# Side-chain swaps in a minibinder against an Algoriphagus PIN domain-containing protein

A helical phenylalanine, set among leucine, isoleucine and proline side chains and bordered by charged residues, distinguished this site on the target, a PIN domain-containing protein from Algoriphagus. All structures and effects on binding reported here came from computation, not experiment.

Target sequence: MKPVLIDTSVWIEFLKGNPDYFPPMIALMEDGEIFSLELIFAELLQGVKTTRELNLITDFYRQLRILDQPGLIFESGNFSRKTGLINRGIGLIDAVIIYTAEKFDLQIWTLDKKVISFLGDRRVYQP

Starting 65-residue binder: MTIIERLKIRKAALKQETAEVHGEFLELMKTDLKGAEITRMIPLETPLAYFQTVQHLRREIKAAQ

Here is the predicted structure of the unmutated complex.
């Protein structure tokens, strides 16, 4: 099973307890391999309202394997230019997610239909 | 009892508690309460502890090999 990069949209649904996302996330925690990026959790933190939420999100972030490395965001910008992601309505954060999944041979778990359309079935994680 | 055995027992207990937490949330959603917002997160301390325990178990099993 390839490792999974979980984007902000799916983290939000998990945190809400959504039955379409919460049980599969628990299964992935047990059986699979989960990666993240600073930008994904930074985006999640923008929506935090309470100290409890801050502490929980921070603790999840600290437990995850983070793939950030020098130059990754720069390389993602060039990848976005080469593949025309802006013309597809895919912003920089999603471009970093897509590029990281290509570079490290990961699947992406996302609700973003534009990202799903770009990836096709090969890289879209379907629990 | 070995560390691996203790961690497996702890994992099982946390897995059960995680299922109970999610079940309690689903029961609340059957009422007239509005759906969850990001600021109305379920009690995720137990799922976090479960994830931490899974990670420790994987490391301890690998170290015992």
């Amino acid at each position: 099973m390839k490792p999974v990069l979980i984007d902000t949209s799916v983290w939000i649904e998990f945190l809400k307890g959504n039955p379409d996302y919460f049980p599969p996330m628990i299964a992935l925690m047990e059986d699979g391999e989960i990666f993240s990026l600073e930008l994904i959790f930074a985006e999640l933190l923008q929506g935090v309202k309470t100290t409890r939420e801050l502490n929980l999100i921070t603790d999840f972030y600290r437990q995850l394997r983070i793939l950030d490395q020098p130059g990754l965001i720069f390389e993602s910008g060039n990848f976005s230019r080469k593949t025309g992601l802006i013309n597809r309505g895919i912003g920089l954060i999603d471009a970093v997610i897509i590029y990281t999944a290509e570079k490290f041979d990961l699947q992406i778990w996302t609700l973003d239909k534009k990202v799903i359309s770009f990836l096709g079935d090969r890289r879209v994680y379907q629990p | 009892m070995t560390i691996i055995e203790r961690l497996k027992i702890r994992k099982a207990a946390l897995k059960q508690e995680t299922a109970e937490v999610h079940g309690e949330f689903l029961e609340l959603m059957k009422t007239d309460l509005k759906g969850a917002e990001i600021t109305r997160m379920i009690p995720l301390e137990t799922p976090l502890a479960y994830f931490q325990t899974v990670q420790h178990l994987r490391r301890e099993i690998k170290a015992a090999q």

In the starting model, binder helix 1 lay across target Phe22 and the preceding loop, while helix 2 spanned the surface from target Glu53 to Glu30. Each variant was made from, and compared with, the parent sequence, meaning the best design at that point.

(1) Predicted binding to the target after p.Tyr50Phe was sharply reduced. Binder Tyr50, in helix 2, had rested against target Ile26 and Glu30 and hydrogen-bonded to the latter. The swap removed only the hydroxyl, but the variant could not be placed reliably on the target, so the cause remained uncertain.

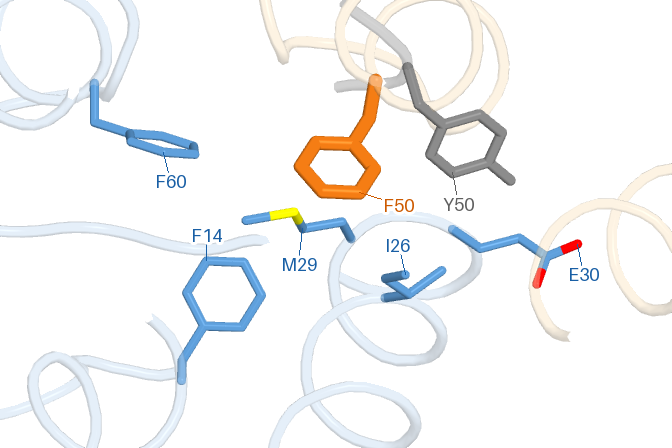
The p.Tyr50Phe swap, with the old side chain in gray, the new one in orange and target residues including Ile26, Met29 and Glu30 in blue. The close-ups each come from a single predicted structure, whose polar contacts are dashed; some don't hold up in repeat predictions, and the text doesn't count them.

(2) In the p.Ala36Asp variant, modelled recognition of the target was improved, and it became the parent sequence. Neither residue at this helix 2 position made a lasting target contact, suggesting an indirect effect. Binder Phe51 gained contact with target Phe60, and binder Gln55 bonded to the backbone of target Gln63, while binder Met41 left target Leu15 and Glu53.

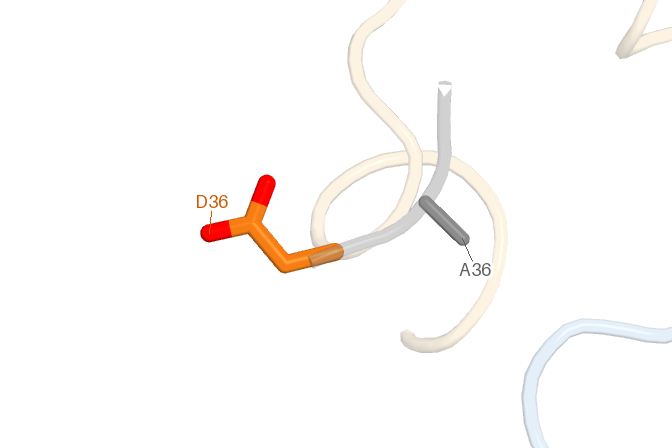
The p.Ala36Asp swap, with the old binder laid onto the new pose and no target residue near enough to draw.

(3) The p.His22Gln/p.Gln52Thr pair was predicted to destabilize the complex. In helix 1, binder Gln22 still met target Phe22 and Pro23 but lacked the histidine's contacts with target Gly17 and Pro19, including a hydrogen bond to the Gly17 backbone. In helix 2, binder Thr52 preserved the contact with target Gln63. The lost grip on the loop seemed the likelier cause, although the swaps were not separated.

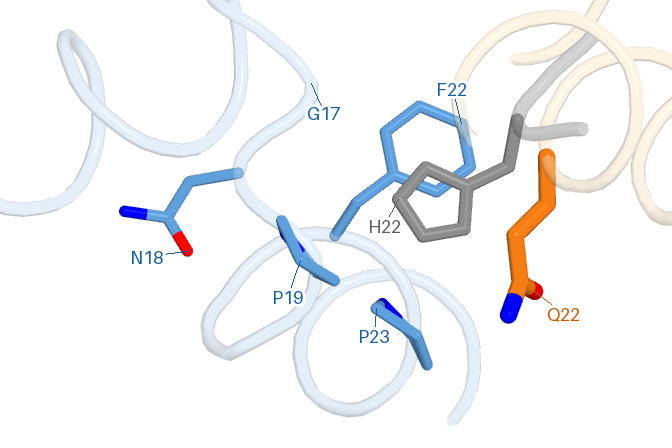
The p.His22Gln swap beside target Gly17, Pro19, Phe22 and Pro23.

(4) The takeaway for p.Pro43Leu was that computed binding deteriorated greatly. The helix 2 proline had grazed target Arg52, whereas leucine grazed target Phe22 in a shifted pose. Binder Lys11 and Lys15 lost their salt bridges to target Glu30, and binder Glu37 approached the like-charged target Glu53. The penalty probably reflected this rearrangement more than the leucine's own contact.

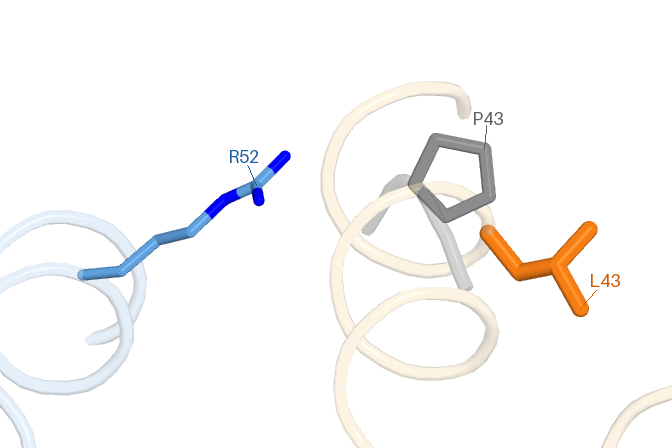
The p.Pro43Leu swap with target Arg52.

(5) Predicted binding after p.Tyr50Phe, now made in a binder carrying Asp36, was improved, and the swap was kept. The ring stayed against target Ile26 and Glu30 without the hydrogen bond. Binder Met41 regained target Leu15 and Glu53, and the backbone of binder Ile42 traded a hydrogen bond with target Arg52 for one with the backbone of target Leu15. The contrast with variant 1 suggested that the hydroxyl's value depended on the rest of the binder.

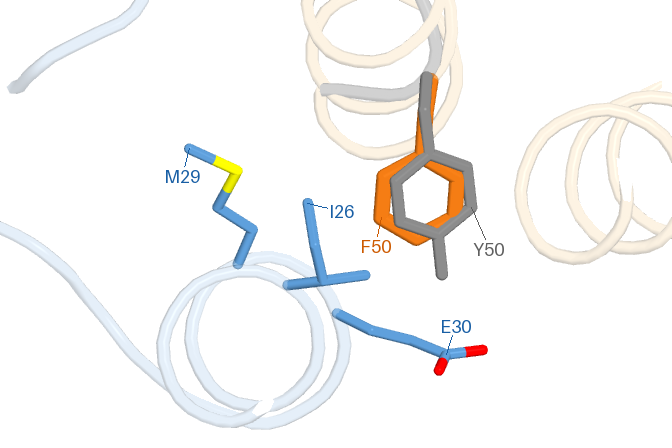
The p.Tyr50Phe swap beside target Ile26, Met29 and Glu30.

(6) In the p.Phe50Ser/p.Val54Ile variant, modelled recognition was far poorer than in the parent sequence. Serine gave up the ring's contacts with target Ile26 and Glu30. One turn along helix 2, valine had leaned on target Glu30, but isoleucine only brushed target Met29. Both lysine salt bridges to target Glu30 also disappeared. Serine was plausibly too small and polar to cover this patch, though either swap could have contributed.

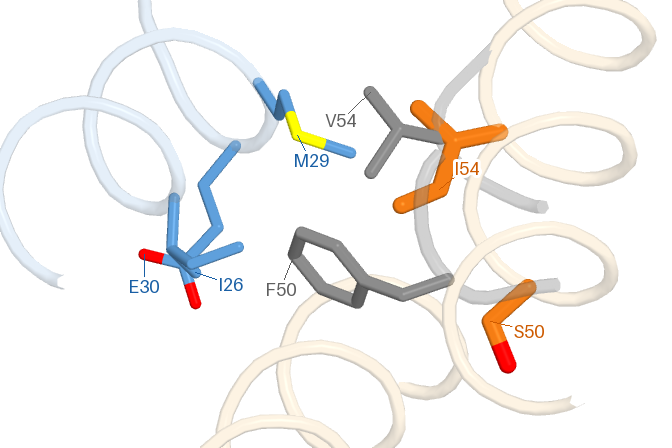
The p.Phe50Ser/p.Val54Ile swaps with target Ile26, Met29 and Glu30.

(7) The p.Thr39Glu swap was predicted to destabilize the complex severely. Binder Thr39, in helix 2, had no persistent target contact in the parent sequence, and the variant gave no dependable binding arrangement. The contacts did not explain the loss.

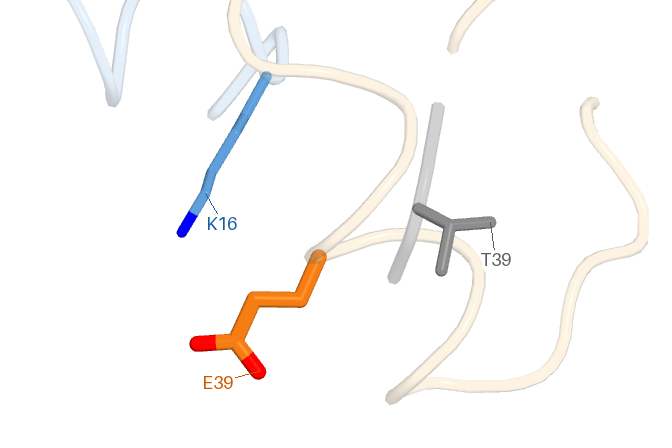
The p.Thr39Glu variant laid onto the earlier design's pose, with target Lys16.

(8) For p.Leu48Phe, the finding was that computed binding deteriorated markedly. Binder Leu48, in helix 2, had fitted against target Asp59 and Phe60, and with phenylalanine the binder's placement became uncertain. A larger, rigid ring may not have fitted where the branched leucine met the target helix.

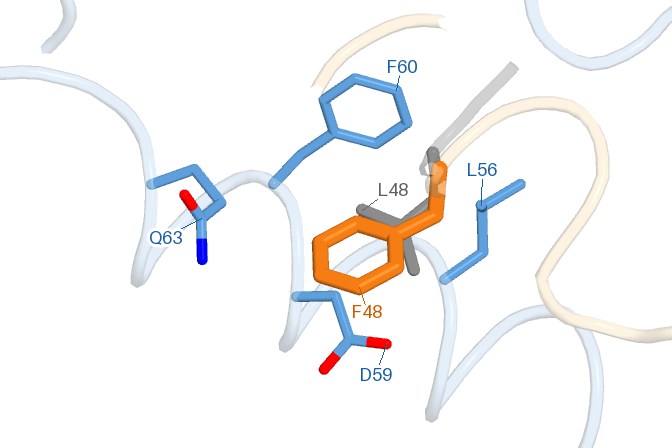
The p.Leu48Phe swap beside target Leu56, Asp59, Phe60 and Gln63.

(9) Predicted binding after p.Leu48Phe/p.Arg58Leu was greatly reduced, and no trustworthy pose emerged. Binder Arg58, late in helix 2, had hydrogen-bonded to the backbone of target Met29, Glu30 and Gly32, which a leucine side chain cannot do. Because p.Leu48Phe was already very damaging alone, the cost of losing the arginine could not be judged.

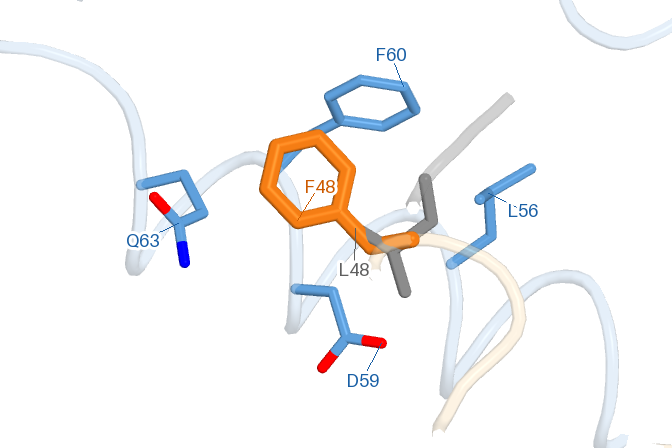
The p.Leu48Phe swap with target Leu56, Asp59, Phe60 and Gln63.

(10) In the p.Pro43Leu/p.Pro47Ala variant, modelled recognition was improved, and both swaps entered the parent sequence. Binder position 43 went from skimming target Arg52 to resting on target Phe22, which Ala47 contacted as its proline had. Binder Arg40 engaged target Leu15, Lys16 and Glu53, while binder Met41 and Ile42 released Leu15. Proline lacks a backbone amide hydrogen, so replacing both may have regularized helix 2. The parent sequence had also acquired Phe50 since variant 4, so Ala47 alone could not be credited.

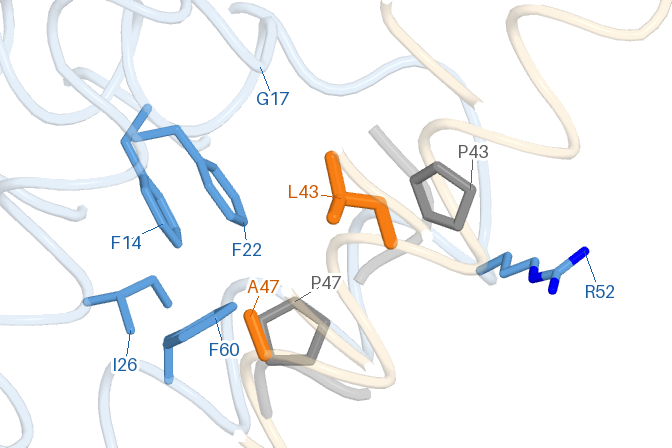
The p.Pro43Leu/p.Pro47Ala swaps among target residues including Phe14, Phe22, Ile26 and Arg52.

(11) The p.Arg58Lys swap was predicted to destabilize the complex. Lysine kept the hydrogen bonds to the backbone of target Glu30 and Gly32 but missed Met29, and binder Ala47 lost touch with target Phe22. With charge conserved, arginine's broader array of donors may have better suited the carbonyls at the end of this target helix.

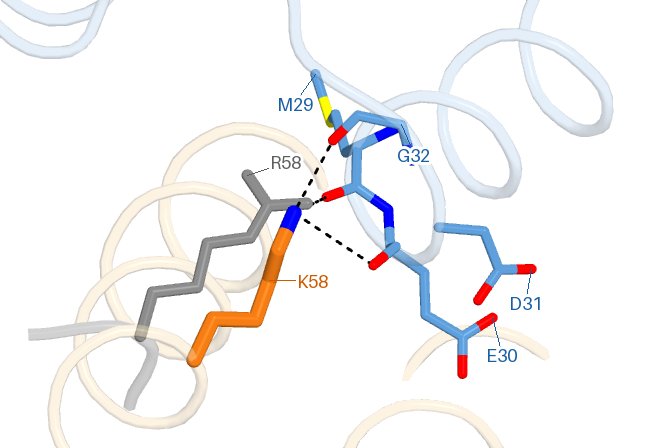
The p.Arg58Lys swap beside target Met29, Glu30, Asp31 and Gly32.

(12) The takeaway for p.Arg40Met was that computed binding held about steady, and the parent sequence was retained. Methionine, in helix 2, still lay against target Lys16 but lacked the arginine's salt bridge to target Glu53 and hydrogen bond to the backbone of target Leu15. Those polar links apparently added little net benefit.

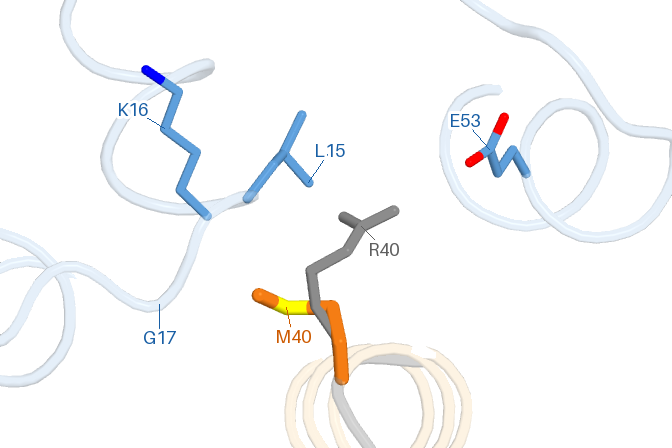
The p.Arg40Met swap with target Leu15, Lys16, Gly17 and Glu53.

(13) Predicted binding after p.Arg40Glu was essentially unchanged, and the swap was not kept. Glutamate made only glancing contact with target Leu15 and Lys16 and formed neither of the arginine's polar links. Tolerance of a charge reversal suggested a peripheral position, where water could compete for such interactions.

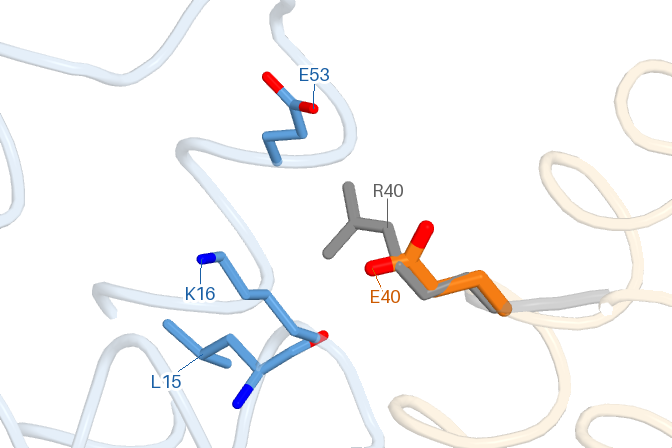
The p.Arg40Glu swap with target Leu15, Lys16 and Glu53.

(14) In the p.Leu43Val/p.Phe51Gln variant, modelled recognition was far poorer, with no reliable placement on the target. Binder Leu43 had covered target Phe22, and binder Phe51 had nestled among target Met29, Phe60, Gln63 and Leu64. Polar glutamine probably suited that largely hydrophobic pocket poorly, but valine is shorter and less helix-friendly than leucine, and neither swap was tested alone.

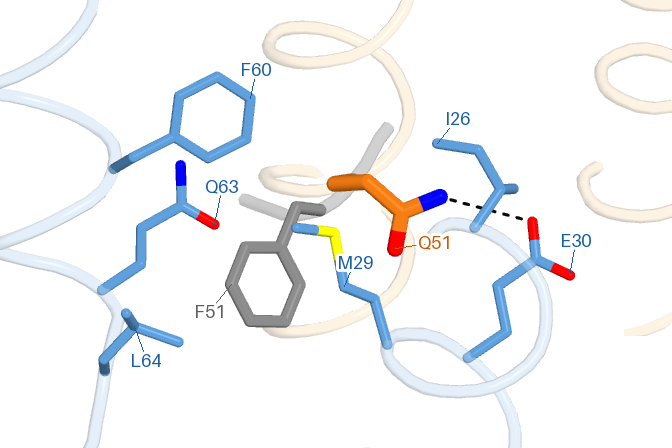
The p.Phe51Gln swap among target residues including Met29, Phe60, Gln63 and Leu64.

(15) The p.Ile3Arg/p.Arg58Lys pair was predicted to leave the complex about as stable, and was not adopted. Binder position 3, in helix 1, had no lasting target contact with either residue. Binder Lys58 bonded to the backbone of target Gly32 but not Met29 or Glu30. Given variant 11, binder Arg3 may have offset the lysine's cost, though no contact showed how.

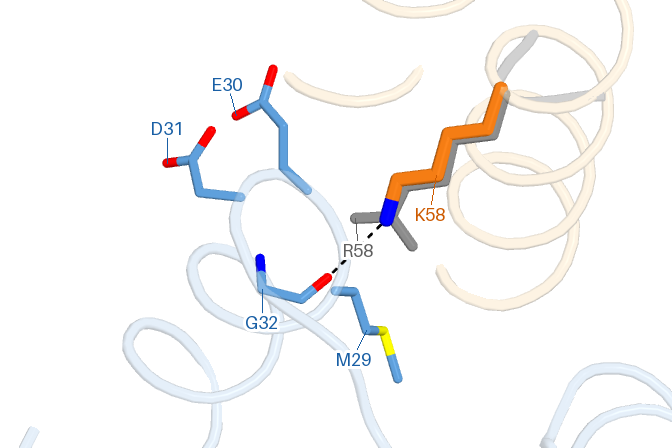
The p.Arg58Lys swap with target Met29, Glu30, Asp31 and Gly32.

(16) For p.Leu26Met, computed binding held roughly steady, and leucine was retained. Both side chains reached from binder helix 1 to target Pro19, suggesting that either supplied enough nonpolar surface for this loop contact.

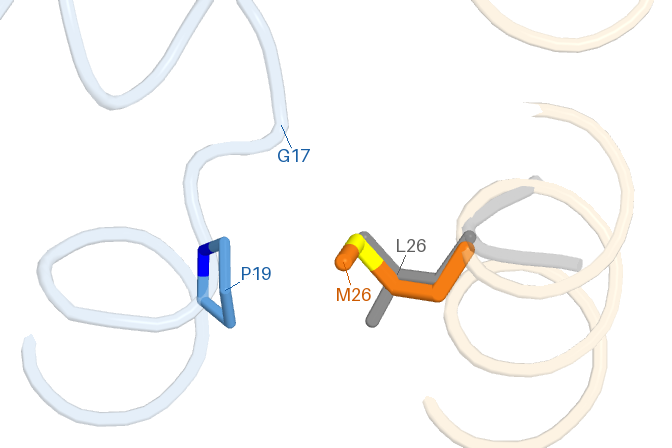
The p.Leu26Met swap beside target Gly17 and Pro19.

(17) Predicted binding after p.Met41Gln/p.Glu45Asp was about the same, and neither helix 2 swap was kept. Binder Met41 had touched target Arg52, Glu53 and Leu56, whereas glutamine met only Arg52 and added a hydrogen bond to it. Binder Asp45 preserved the salt bridge to that arginine. The new bond may have balanced the lost packing.

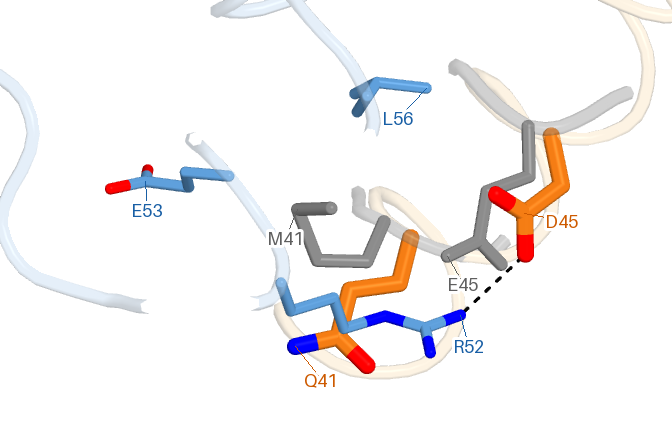
The p.Met41Gln/p.Glu45Asp swaps with target Arg52, Glu53 and Leu56.

The best design overall carried p.Ala36Asp/p.Pro43Leu/p.Pro47Ala/p.Tyr50Phe. Its interface was modelled with confidence, and its predicted binding was far better than that of the starting binder.

Final sequence: MTIIERLKIRKAALKQETAEVHGEFLELMKTDLKGDEITRMILLETALAFFQTVQHLRREIKAAQ

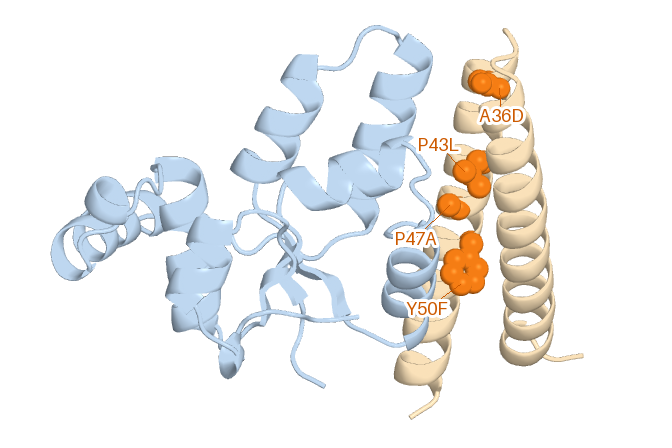
The final complex, with the target in pale blue, the binder in pale orange and side chains that differ from the start as orange spheres.

The predictions favored a hydrophobic face on binder helix 2: Leu43 and Ala47 against target Phe22, Leu48 against target Leu56, Asp59 and Phe60, an aromatic ring at position 50 over target Ile26, and Phe51 in the pocket by target Met29 and Leu64. Around this face, the favored design placed binder His22 on the target Gly17 loop, binder Lys11 and Lys15 against target Glu30, and binder Arg58 on the nearby target backbone. Binder Asp36 helped without a steady contact. Binder positions 26, 40, 41 and 45 tolerated the alternatives tried, including a charge reversal at 40.

The predictions disfavored phenylalanine at binder position 48, glutamate at 39 and lysine alone at 58. They also disfavored variants that replaced the rings at 22, 50 or 51 with glutamine or serine, although that evidence came from paired swaps. Binder Phe50 and Leu43 were favored only in context, the former once Asp36 was present and the latter alongside Ala47 and Phe50.